Researcher: The target is a DUF3782 domain-containing protein from an Armatimonadetes bacterium: MAKSDLTTEVERLKKEFYQGMAELRESQKETGKRVRDLTDGWGKFVEGTVAPCIPKLFKKVGINVDFTAQNVEKTKDGEETEIDVLCTGKSKEGDIVIAVEVKTTLDESKVNDWMKRLKDFYKFFDEYKNYSLIGVIGGMKLSKGVVRFAEGKGLYVLTPSGDAVKLANKPKFKPRIWQ
The starting design is a 71-residue minibinder: MKKLEVEFKYTIDYEDEDLGLILSQGRRLMRRIRDKLKDNFDVSIKSVVDTEKKQITFVMYLKSKKPLEDE

Folding the sequences together gives this model.
Amino acid sequence: MAKSDLTTEVERLKKEFYQGMAELRESQKETGKRVRDLTDGWGKFVEGTVAPCIPKLFKKVGINVDFTAQNVEKTKDGEETEIDVLCTGKSKEGDIVIAVEVKTTLDESKVNDWMKRLKDFYKFFDEYKNYSLIGVIGGMKLSKGVVRFAEGKGLYVLTPSGDAVKLANKPKFKPRIWQ
Amino acid sequence: MKKLEVEFKYTIDYEDEDLGLILSQGRRLMRRIRDKLKDNFDVSIKSVVDTEKKQITFVMYLKSKKPLEDE
């Protein structure tokens, strides 16, 4: 594959990216315009409630979060993955990466699906190969039985708590560390 | 020969009531560009929200699927 062909394509799409982002920024300055909200209420909950809470919650369990990203998507070799919230930080044991999945209604099937994606994490996120992975799952609606099921799989569990979220795990819970 | 790696990054200031909309539209744009690149690149996209500065940074990272050959 010729380098000049790829470089030209990248330069064209870089211009499209910057122009599109500048247009998005400019549209936010217009008074009186309301664009229909394309994000459902769940997206606002994740972005406005779950993600900001993560550093405070995990500090209580000995993890100092230093970076948080939302809506993380990655393609590799024709395969795709996505993570609602991805965090990095440090504990006494070393560098930690935290992957968070949150559902409107959480059940055992969704817990099992998340377990499968966590198993494949390093396939997509080779940059974190020297980080210990911890999995987190949550839901706006979930039963006590589902909480115990997810906890039994080694996951931290997030549940609603007023206008925020809390960790629903038992006090002595130790998370599974994925490899 | 090495793979081509490129980053696109853009930061937008937001008002609290606009956060969800900006994130949604920025993600749509990034996905559209990713779809045009996916034949030749592995693509990573993410959004980084700084609630203290009230800024969103949209990031695309591209890595070519095949090593480059010089012309």
Where do they meet?

Modeller: The binder's first strand and helix lie against a largely hydrophobic helical stretch of the target, including Val10, Leu13, Phe17 and Met21. Its second strand pairs with the target strand around Gln70 to Thr75, and its tail reaches the target's N-terminus. All structures and binding effects here are computed predictions, not laboratory measurements.

Researcher: With the starting design as the reference, what does Arg31 to Tyr do in the binder's helix?

Modeller: It is predicted to be very harmful. Arg31 forms salt bridges with the target's Glu73 and Glu82. Tyrosine hydrogen-bonds to target Asn71 and Glu73 but carries no charge, and the binder's Arg27 loses its bridges to the same two glutamates. This acidic patch probably needs positive partners.

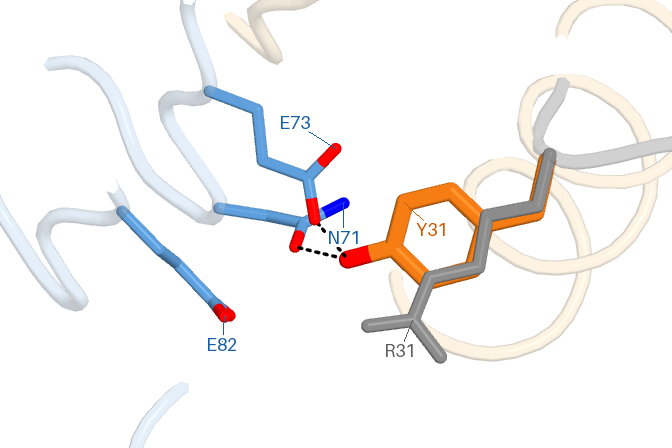
Arg31 to Tyr near target Asn71, Glu73 and Glu82, with the old side chain gray, the new one orange and target residues blue. Throughout, dashed lines are the polar contacts of just the one model drawn; some don't hold up in repeat predictions, and the text doesn't count them.

Researcher: And Lys46 to Gln, on the binder's second strand?

Modeller: The calculation favors it, and it becomes the reference. Both side chains rest against the target's Ala69 and Val72, so the contacts don't explain the gain. Shedding a positive charge beside these nonpolar residues may help.

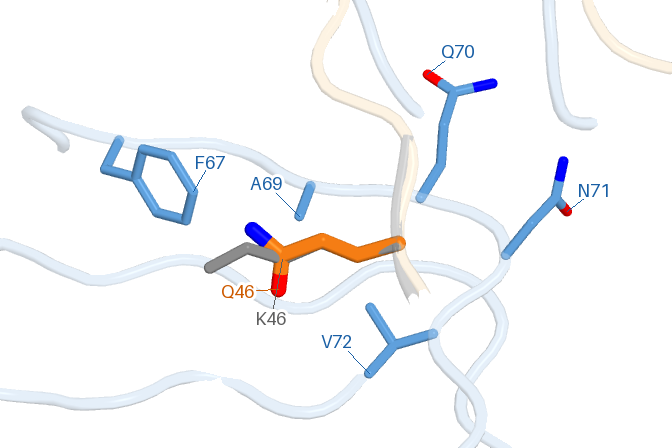
Lys46 to Gln, with target Ala69 and Val72 among the residues drawn.

Researcher: What about Leu23 to Phe with Arg31 to Val, both in the helix?

Modeller: That variant scores far below the reference. Phenylalanine keeps leucine's contact with target Glu47 and also reaches Gln70 and Asn71. Valine, short and uncharged, gives up the salt bridge to target Glu73. Losing the arginine is the likelier cause, given the tyrosine result, though the two swaps aren't separated.

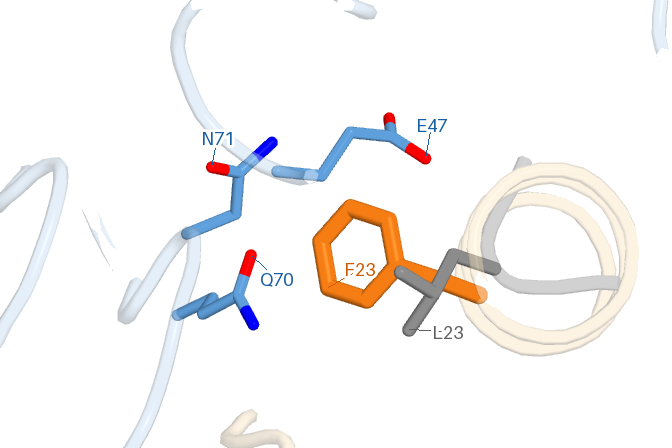
Leu23 to Phe beside target Glu47, Gln70 and Asn71.

Researcher: Suppose Leu23 goes to Lys, and Asp42 to Arg on the second strand.

Modeller: The pair is strongly disfavored by the calculation. Lysine lies against target Glu47 as leucine does, without forming a salt bridge. Asp42 touches target Thr75 and Lys76 and hydrogen-bonds to the Asp77 backbone, whereas arginine only grazes Thr75. The neighboring binder Val43 also loses a hydrogen bond to Thr75. This end of the strand pairing may be loosening, but either swap could be responsible.

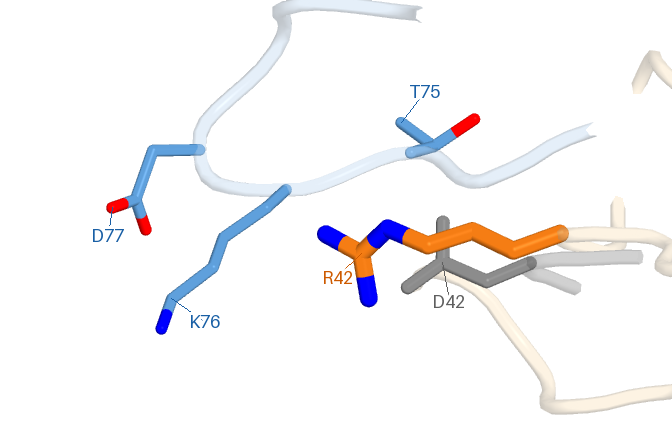
Asp42 to Arg near target Thr75, Lys76 and Asp77.

Researcher: How does Val49 to Tyr fare, further along that strand?

Modeller: It scores below the reference. Either residue sits against target Gln70, so the larger ring finds no new partner. The binder's Ile22 also slips off target Leu24, though the contacts offer no clear reason for the drop.

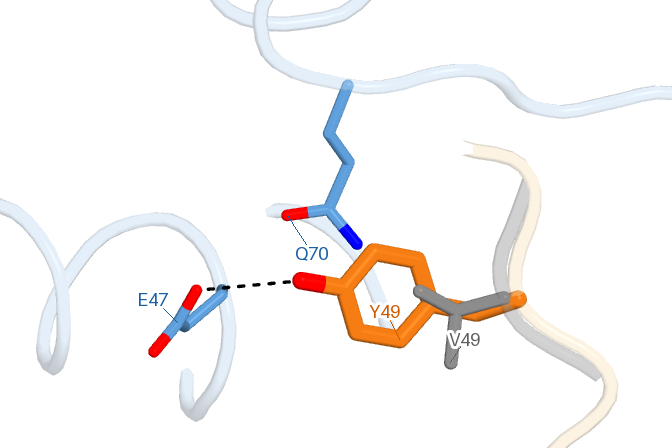
Val49 to Tyr with target Glu47 and Gln70.

Researcher: Take Val6 to Ala in the first strand, with Glu69 to Gly in the tail.

Modeller: Together they are predicted to be harmless, with no gain, so the reference stays. Alanine keeps little of valine's contact with target Val10, but the binder's Leu62 now meets that residue, perhaps compensating. Glycine drops a backbone hydrogen bond to target Lys3, which appears dispensable.

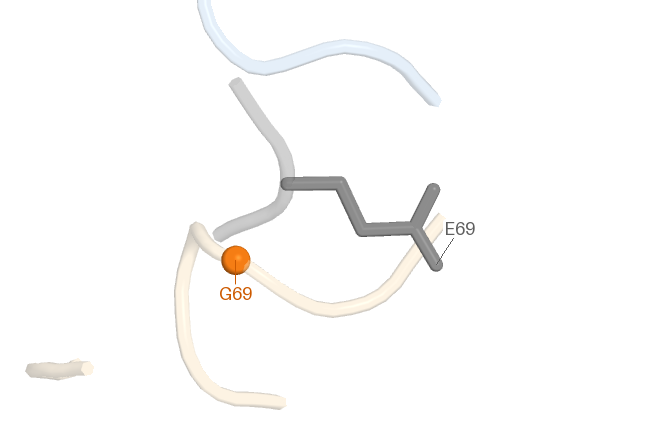
Glu69 to Gly, with no target residue close enough to be drawn.

Researcher: What happens with Asp42 to Leu and Ile45 to Tyr, both on the second strand?

Modeller: The calculation disfavors them heavily. Leucine keeps only the contact with target Thr75. Tyrosine preserves isoleucine's backbone pairing with target Glu73 and adds a hydrogen bond to Asn71, yet the binder's Arg27 and Arg31 both lose their salt bridges to Glu73. The bulky ring may disturb that charge network, although the leucine could share the blame.

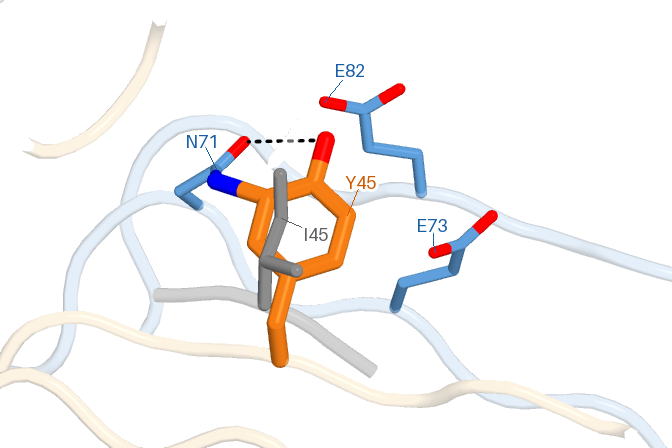
Ile45 to Tyr beside target Asn71, Glu73 and Glu82.

Researcher: And Glu15 to Tyr, in the loop before the helix, with Val48 to Gly on the second strand?

Modeller: A large loss is predicted, putting this variant far below the reference. Glu15 has no lasting target contact, and tyrosine merely brushes target Gln28. Val48 nestles against target Phe67, and glycine abandons that contact. Glycine also makes strands more flexible, so I suspect it, without being able to isolate it.

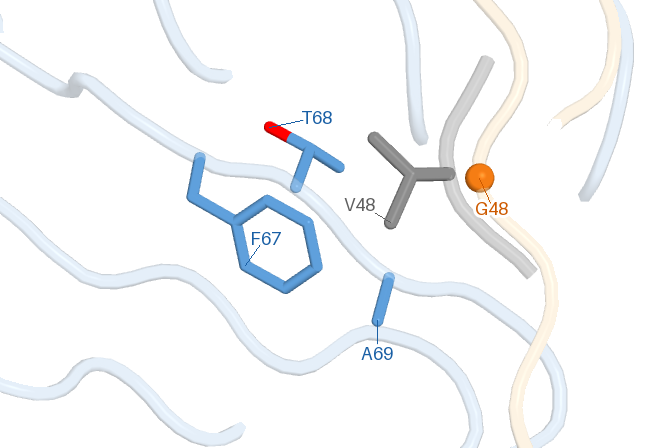
Val48 to Gly near target Phe67, Thr68 and Ala69.

Researcher: What does Val6 to Leu do by itself?

Modeller: It scores level with the reference and isn't kept. Leucine meets target Val10 just as valine does. Taken with the alanine variant, this suggests some freedom in side-chain size here.

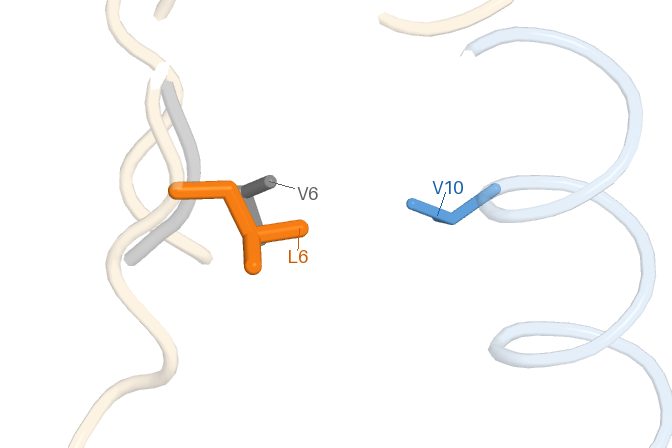
Val6 to Leu against target Val10.

Researcher: And Glu69 to Leu?

Modeller: The swap is predicted to be harmless but no help, leaving the reference unchanged. The backbone hydrogen bond to target Lys3 disappears, and leucine only skims Met1 and Lys3. Again, little seems to depend on that bond.

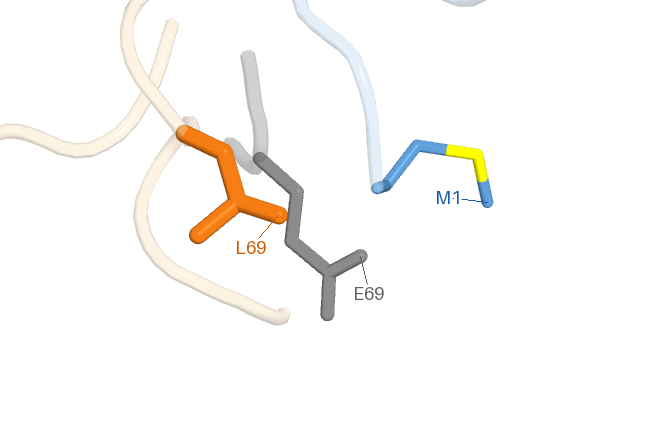
Glu69 to Leu near target Met1.

Researcher: How about Gly20 to Ser in the helix, with Glu71 to Asp at the tail's tip?

Modeller: This pair is predicted to be helpful and becomes the reference. Glycine hardly reaches target Glu47, while serine hydrogen-bonds to the backbone of target Gly43 and touches Lys44. Glu71 hydrogen-bonds to target Ser4; the shorter aspartate keeps that bond and adds others to the Lys3 and Ser4 backbone. Both small polar groups seem suited to exposed backbone, and either could supply the gain.

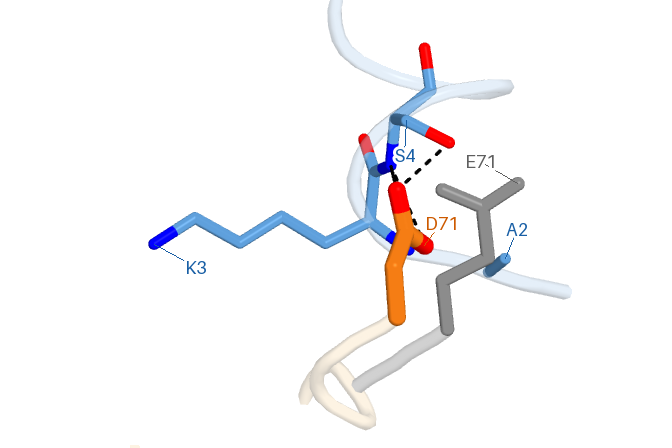
Glu71 to Asp with target Ala2, Lys3 and Ser4.

Researcher: Back on the first strand, what about Phe8 to Met?

Modeller: The calculation is indifferent, so phenylalanine stays. Its ring covers target Val10, Leu13, Lys14 and Phe17. Methionine keeps the last two and picks up Tyr18, suggesting that a flexible hydrophobic chain can stand in for the ring.

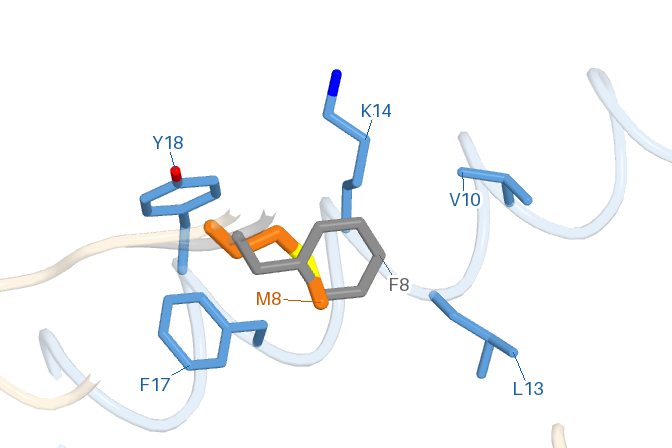
Phe8 to Met among target Val10, Leu13, Lys14, Phe17 and Tyr18.

Researcher: And Phe8 to Asp, together with Glu69 to Ala?

Modeller: That combination is predicted to be harmful. Aspartate touches target Lys14 and hydrogen-bonds to Tyr18, but leaves Val10, Leu13 and Phe17. The binder's Tyr10, Ile12 and Met30 each lose a hydrophobic contact too. Alanine retains the backbone bond to target Lys3, and position 69 tolerates other swaps, so placing a charge against the hydrophobic face is the probable cause.

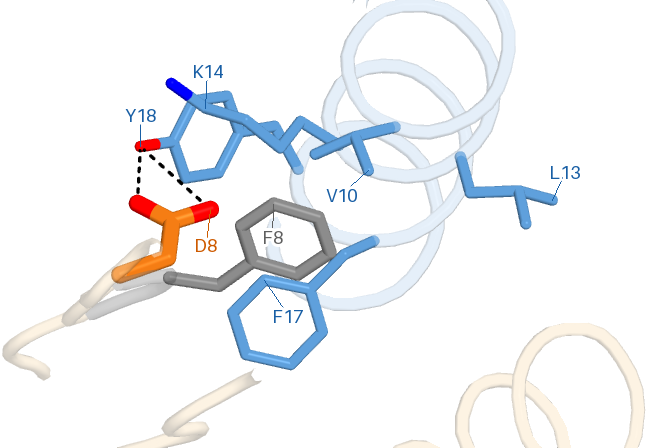
Phe8 to Asp near target Val10, Leu13, Lys14, Phe17 and Tyr18.

Researcher: What comes of Leu21 to Tyr in the helix, plus Thr51 to Tyr in the loop after the second strand?

Modeller: The variant scores above the reference and replaces it. Tyr21 leans on target Val35, as leucine does. Thr51 has no stable partner, whereas Tyr51 lies against target Pro52 and hydrogen-bonds to Gln70 and the Glu47 backbone. A ring with a hydroxyl tip suits that mixed surface, which points to Tyr51, though neither swap is assessed alone.

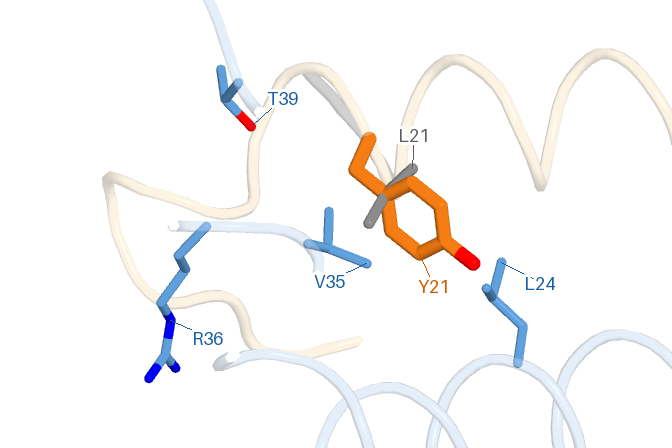
Leu21 to Tyr with target Leu24, Val35, Arg36 and Thr39.

Researcher: What if Asp42 and Asp71 both go to Gln?

Modeller: The double swap is predicted to be harmless, without improvement, and isn't carried forward. Gln42 touches only target Lys76, losing the bond to the Asp77 backbone but also removing a like charge near that residue, which may offset it. Gln71 trades the hydrogen bonds to target Lys3 and Ser4 for contact with Ala2. Neither aspartate looks essential.

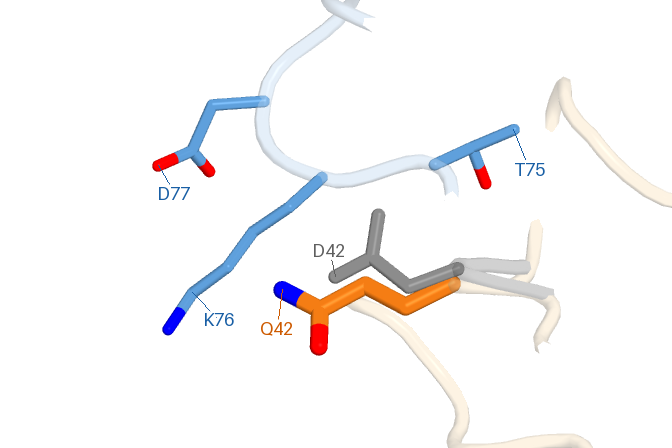
Asp42 to Gln beside target Thr75, Lys76 and Asp77.

Researcher: And Glu15 to Leu?

Modeller: It scores about even with the reference, which stands. Glutamate has no steady partner, and leucine gains only a hydrogen bond from its backbone to target Gln28. The side chain seems to matter little, which fits Gly48 being the problem in the earlier pair.

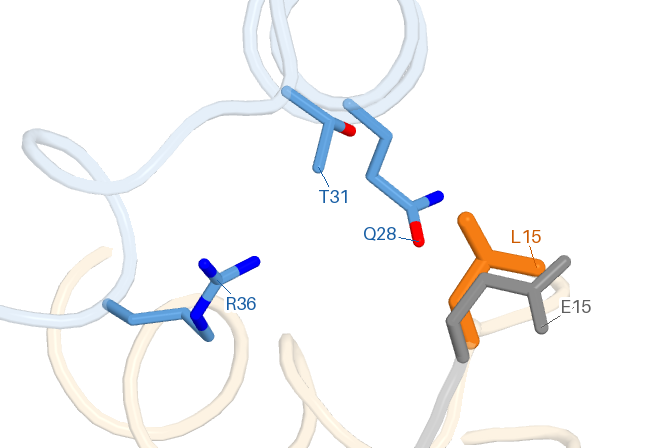
Glu15 to Leu near target Gln28, Thr31 and Arg36.

Researcher: Which design comes out best overall?

Modeller: It carries Lys46 to Gln, Gly20 to Ser, Glu71 to Asp, Leu21 to Tyr and Thr51 to Tyr. It scores far above the start, with a confidently predicted interface: MKKLEVEFKYTIDYEDEDLSYILSQGRRLMRRIRDKLKDNFDVSIQSVVDYEKKQITFVMYLKSKKPLEDD

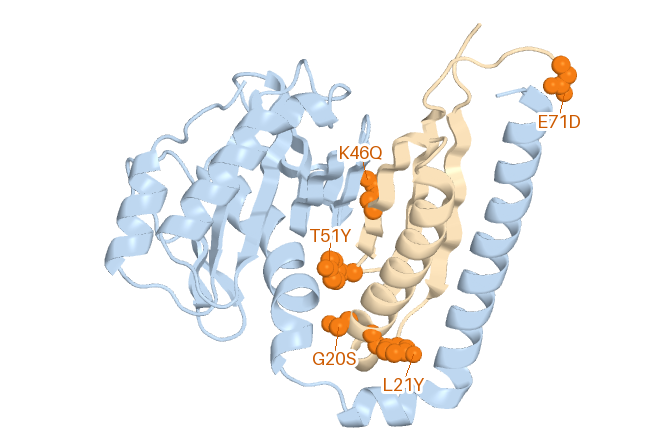
The final complex, with the target pale blue, the binder pale orange and side chains that differ from the start as orange spheres.

Researcher: So what does this target want from a binder?

Modeller: The predictions favor hydrophobic cover for the target's helical face, with Phe or Met at binder position 8, alongside Tyr10, Leu29, Met30 and Ile33. They favor positive charge facing target Glu73 and Glu82, supplied by Arg31 and Arg27. Along the paired strand, they favor binder Ile45, neutral Gln46, Val48 against target Phe67, and Val49, with Asp or Gln at 42. At the edges, binder Ser20 with Asp71, and Tyr21 with Tyr51, are favored as pairs. Binder positions 6, 15 and 69 appear permissive.

The calculations argue against removing the binder's Arg31 or putting tyrosine at 49. Less certainly, because these swaps come in pairs, they disfavor aspartate at 8, glycine at 48, tyrosine at 45, arginine or leucine at 42, and phenylalanine or lysine at 23.